User: What surface does this antibody Fv cover on its target, a ribonuclease R winged-helix domain-containing protein from Paraburkholderia?

Target: MKRDQDLLWGILAVLEASEKGDENDDSIAAALGKTHPDVSFEAIRHHLLLLDDRGLAVQHGAGNWRITDIGHNAVASNPAHVTHMHTRLNQ

Starting binder: VH: QVQLVQSGAEVKKPGASVKVSCKASGYTLTDYIIQWVRQAPGQGLEWMGEILPQTGYAEYTENFKDRVTMTRDTSTSTVYMELSSLRSEDTAVYYCARNEREDGEVLPFAVWGQGTLVTVSS VL: DIQMTQSPSSLSASVGDRVTITCGASENIGNFLNWYQQKPGKAPKLLIYGASNLVDGVPSRFSGSGSGTDFTLTISSLQPEDFATYYCQNNLLGYFTFGQGTKVEIK

Advisor: A mostly helical face mixing hydrophobic and charged residues. The heavy chain lies over the target's His46 to Gly55, while the light chain covers Leu8, Trp9, Leu56 and Ala74. Numbering is sequential along each chain. All structures and all gains, losses and neutral effects here are computed, not measured.

User: Explain what heavy I33G/Q35I does to binding.

Advisor: It greatly impairs predicted binding, leaving no reliable pose. Heavy Ile33 normally rests on the target's Leu50 and Asp53, while heavy Gln35 grazes Asp53 and Arg54. Glycine may loosen the loop, but either mutation could be responsible.

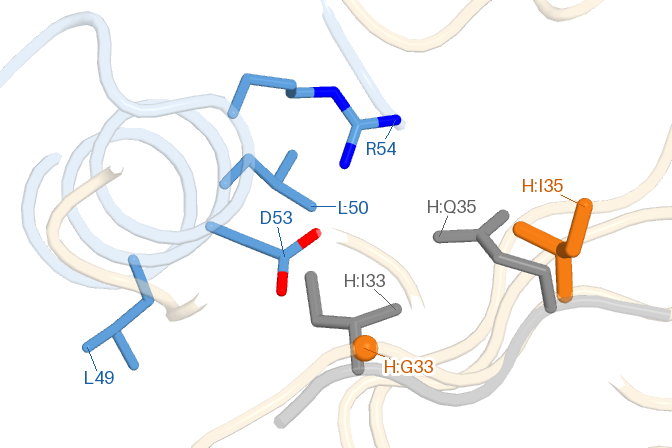
Heavy I33G/Q35I overlaid on the earlier pose near target Leu50, Asp53 and Arg54, with old side chains gray, new ones orange and target residues blue. These views use one predicted model apiece and draw its polar contacts as dashes; the discussion ignores those that don't recur across predictions.

User: How would you characterise the impact of heavy G104P/E105V with light L93G on the bound state?

Advisor: The modelled complex is strongly destabilised, its arrangement uncertain. Both heavy positions only brush the target's Ile70, whereas light Leu93 nestles among Leu8, Trp9, Leu12 and Leu56. Emptying that hydrophobic patch is a plausible cause.

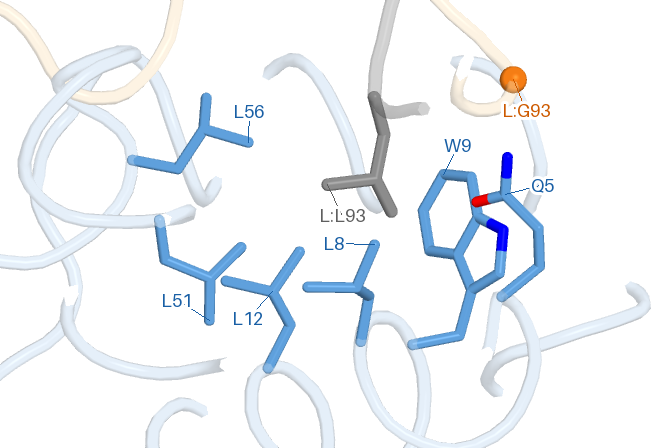
Light L93G overlaid on the earlier pose near target Leu8, Trp9, Leu12 and Leu56.

User: Can you tell me whether heavy Y57I improves or worsens binding?

Advisor: It improves predicted binding greatly, giving the best design so far. Tyrosine hydrogen-bonds to the target backbone at Met1 and Arg3 and touches Met1, Lys2 and His46. The smaller isoleucine keeps only the packing against Met1 and His46, so contacts alone do not explain the gain.

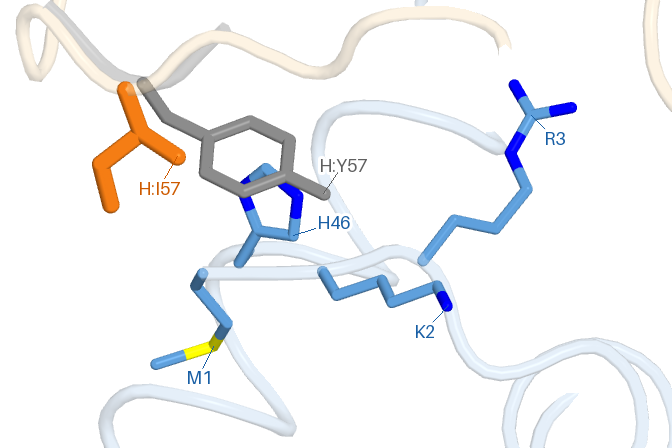
Heavy Y57I beside target Met1, Lys2, Arg3 and His46.

User: Is it true, as my colleague thinks, that heavy N99Y/V106N binds more poorly than the best design so far?

Advisor: Yes, far more poorly in the prediction, which finds no dependable pose. Heavy Asn99 hydrogen-bonds to both backbone and side chain of the target's Asp53, and heavy Val106 leans on Arg54. A bulky ring and a polar amide probably suit neither job.

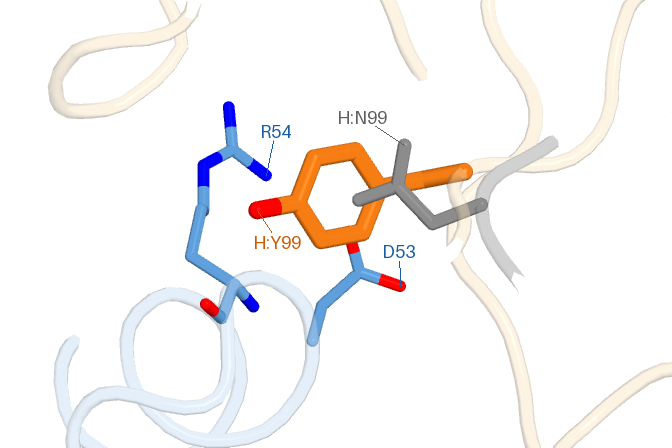
Heavy N99Y overlaid on the earlier pose near target Asp53 and Arg54.

User: What does heavy N99D/G104D with light L92D do to binding?

Advisor: It severely impairs predicted binding, and the docking becomes unclear. Aspartate at heavy 99 cannot donate asparagine's hydrogen bonds and may repel the target's Asp53. Light Leu92, which contacts Ala74, also turns charged, as does heavy 104 near Ile70.

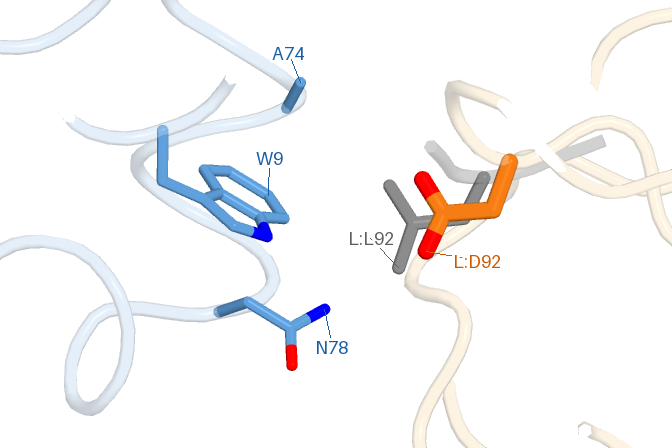
Light L92D overlaid on the earlier pose near target Trp9, Ala74 and Asn78.

User: How does heavy N99L with light F96L affect the bound state?

Advisor: It is greatly destabilised in the model, without a trustworthy pose. Leucine's side chain cannot hydrogen-bond to the target's Asp53, and light 96 loses the ring that lies against Arg54. Either loss could matter.

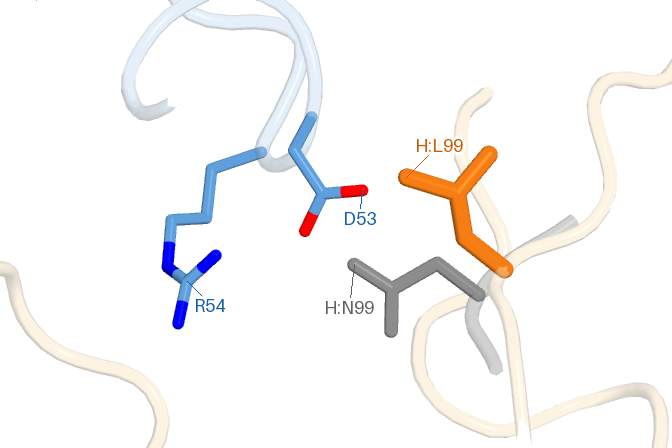
Heavy N99L beside target Asp53 and Arg54.

User: Does heavy E59I with light N28Q/L92I improve or worsen binding?

Advisor: It worsens predicted binding greatly. Heavy 59 trades its hydrogen bond to the target's Arg3 backbone for packing on Leu50. Light 28 loses its backbone bond to Asn78, and light 92 shifts from Ala74 to Trp9. The new nonpolar contacts apparently cannot compensate.

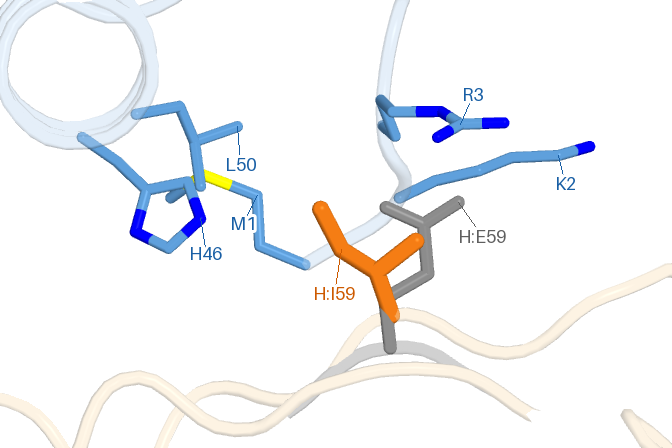
Heavy E59I beside target Lys2, Arg3 and Leu50.

User: My colleague expects heavy I33A to bind more poorly than the best design so far. Is that true?

Advisor: No, predicted binding is comparable, and the mutation is not kept. Alanine retains the backbone hydrogen bond to the target's Asp53 and gives up Leu50, which heavy Leu52 now covers. A large side chain seems unnecessary here.

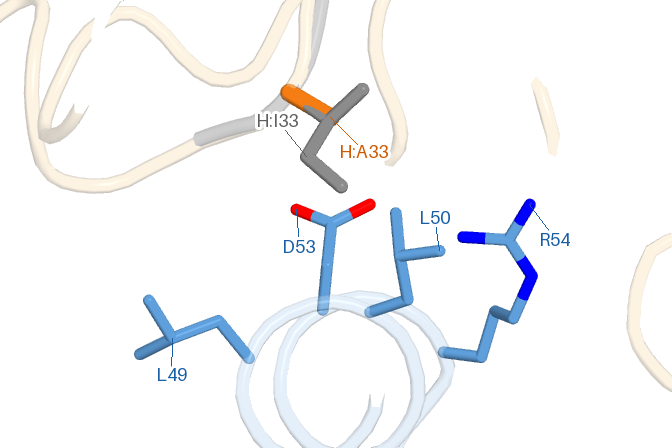
Heavy I33A beside target Leu50 and Asp53.

User: Explain the effect of heavy L52F/I57R with light L93Y.

Advisor: Predicted binding is badly impaired, with no convincing placement. All three original residues are aliphatic: heavy Leu52 meets the target's His46 and Leu49, heavy Ile57 meets Met1 and His46, and light Leu93 sits in the hydrophobic patch. Larger replacements may crowd these sites.

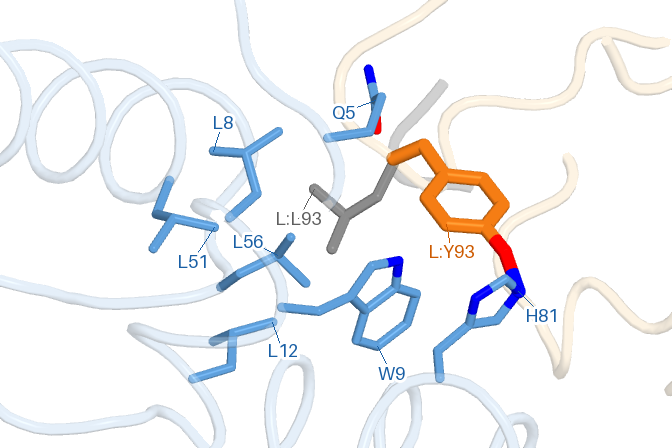
Light L93Y beside target Leu8, Trp9, Leu51 and Leu56.

User: How would you characterise the bound state with heavy I57V/V106H and light L93N?

Advisor: Strongly destabilised in the model, its geometry unresolved. Heavy 57 shrinks beside the target's His46, heavy 106 brings a polar ring towards Arg54, and light 93 offers an amide to leucines and tryptophan. That last mismatch is a likely contributor.

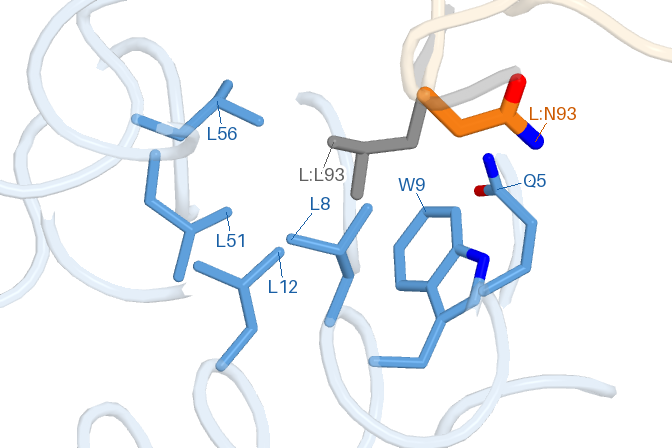
Light L93N beside target Leu8, Trp9, Leu51 and Leu56.

User: Is heavy L52Y/V106I with light L93F better or worse for binding?

Advisor: Worse, by prediction. Light Phe93 still occupies the patch, heavy Tyr52 hydrogen-bonds to the target's Arg3, and heavy Ile106 reaches Gly55. However, heavy Ile33 loses Leu50, heavy Glu59 loses its Arg3 bond, and light Phe32 loses Asn73. The added bulk may displace neighbours.

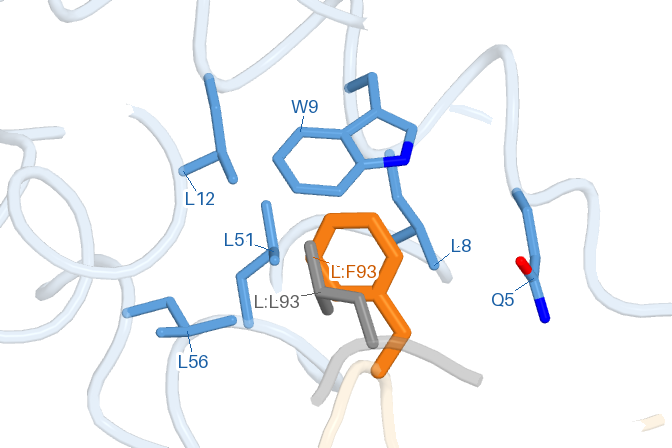
Light L93F beside target Leu8, Trp9, Leu12 and Leu56.

User: Is my colleague right that heavy Y32H/I33A binds more poorly than the best design so far?

Advisor: No, it is predicted to bind more strongly and is carried forward. Heavy Ala33 keeps its backbone bond to the target's Asp53, heavy Glu50 and Leu52 take over Leu50, and heavy Thr55 gains a hydrogen bond to His46. Since I33A alone is neutral, heavy His32 or the pairing seems responsible, though histidine, like tyrosine, hardly reaches Asp53.

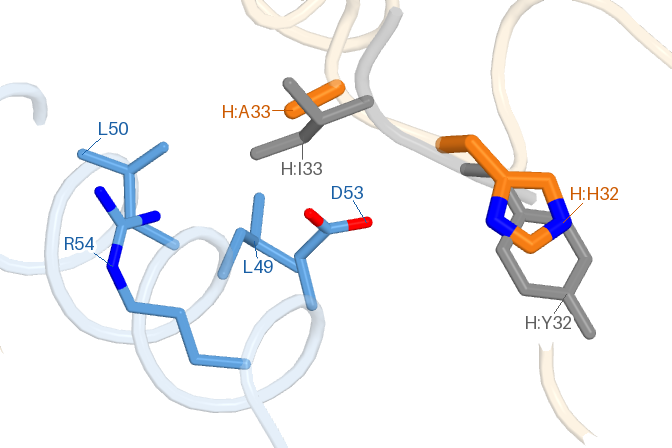
Heavy Y32H/I33A beside target Leu49, Leu50 and Asp53.

User: Explain what heavy G56D/L107I with light G94I does to binding.

Advisor: It enhances predicted binding, becoming the best design so far. Neither heavy position contacts the target steadily. Light 94 exchanges a backbone bond to Arg3 for packing against Gln5 and Leu8, plausibly extending the hydrophobic contact. Heavy Glu50 and Glu59 release Arg3, and Glu59 bonds to His46 despite approaching the like-charged Asp4. No mutation can be credited alone.

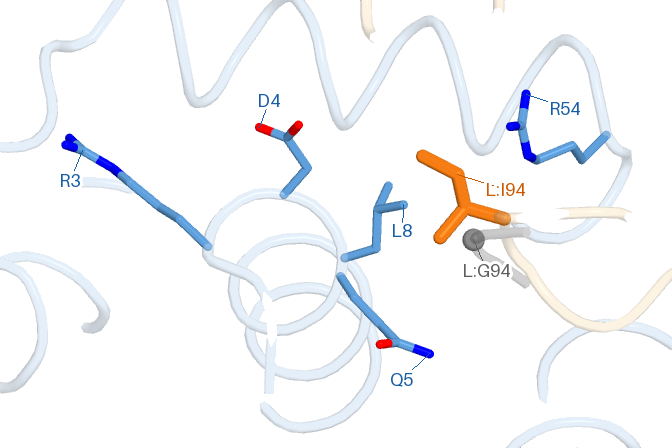
Light G94I beside target Arg3, Gln5 and Leu8.

User: What is the impact of light N28D on the bound state?

Advisor: The modelled stability is essentially unaltered, so light Asn28 stays. Aspartate loses the hydrogen bond to the target's Ser77 backbone but preserves the Ser77 packing and its own backbone bond to Asn78. The lost bond appears dispensable.

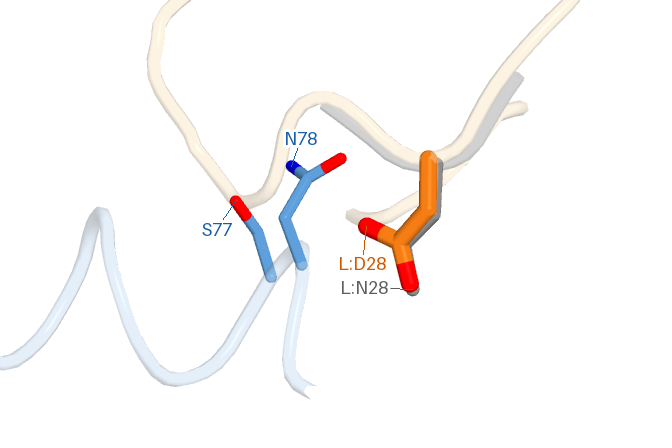
Light N28D beside target Ser77 and Asn78.

User: Can you tell me whether heavy E50P/R101Y with light L92V improves or worsens binding?

Advisor: It worsens predicted binding greatly, and no credible pose emerges. The mutations remove two salt bridges, heavy Glu50 to the target's Arg54 and heavy Arg101 to Asp52, and shorten light Leu92 against Trp9 and Ala74. Lost charge pairing is a likely cause.

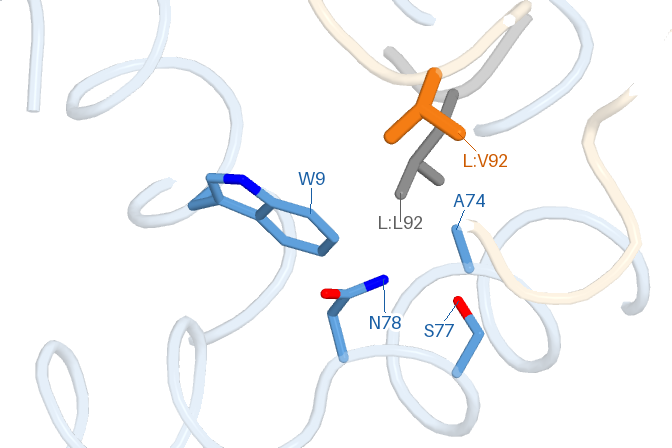
Light L92V overlaid on the earlier pose near target Trp9 and Ala74.

User: Which design is best overall, and what does this target want?

Advisor: The one with heavy Y32H/I33A/G56D/Y57I/L107I and light G94I, predicted to bind far better than the start, with a confidently modelled interface.

Final binder: VH: QVQLVQSGAEVKKPGASVKVSCKASGYTLTDHAIQWVRQAPGQGLEWMGEILPQTDIAEYTENFKDRVTMTRDTSTSTVYMELSSLRSEDTAVYYCARNEREDGEVIPFAVWGQGTLVTVSS VL: DIQMTQSPSSLSASVGDRVTITCGASENIGNFLNWYQQKPGKAPKLLIYGASNLVDGVPSRFSGSGSGTDFTLTISSLQPEDFATYYCQNNLLIYFTFGQGTKVEIK

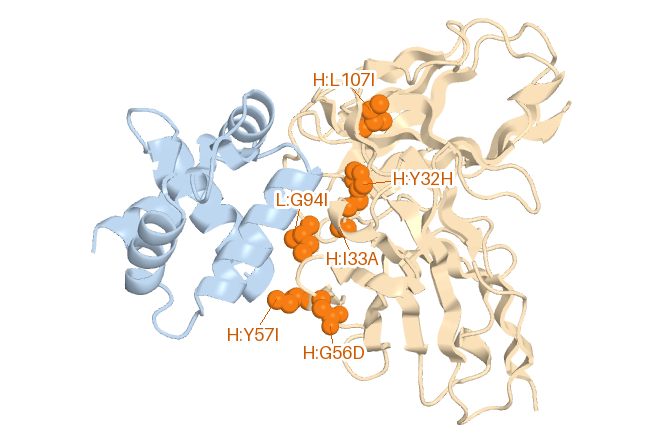
The final complex, target pale blue and binder pale orange, with side chains that differ from the start as orange spheres.

The predictions favor aliphatic residues at light 92, 93 and 94 against the target's Leu8, Trp9 and Ala74, and at heavy 52 and 57 around His46. Heavy Y57I is the only gain traced to one mutation. The target's charged stretch suits complementary partners: heavy Arg101 for Asp52, heavy Asn99 and the backbone of heavy 33 for Asp53, and heavy Glu50 for Arg54, flanked by heavy Val106 and light Phe96.

Heavy 33 tolerates alanine, and light 28 aspartate. The predictions discourage replacing heavy Asn99, removing the salt bridges, or putting glycine, polar or aromatic residues at light 93, though each warning rests on variants with several mutations.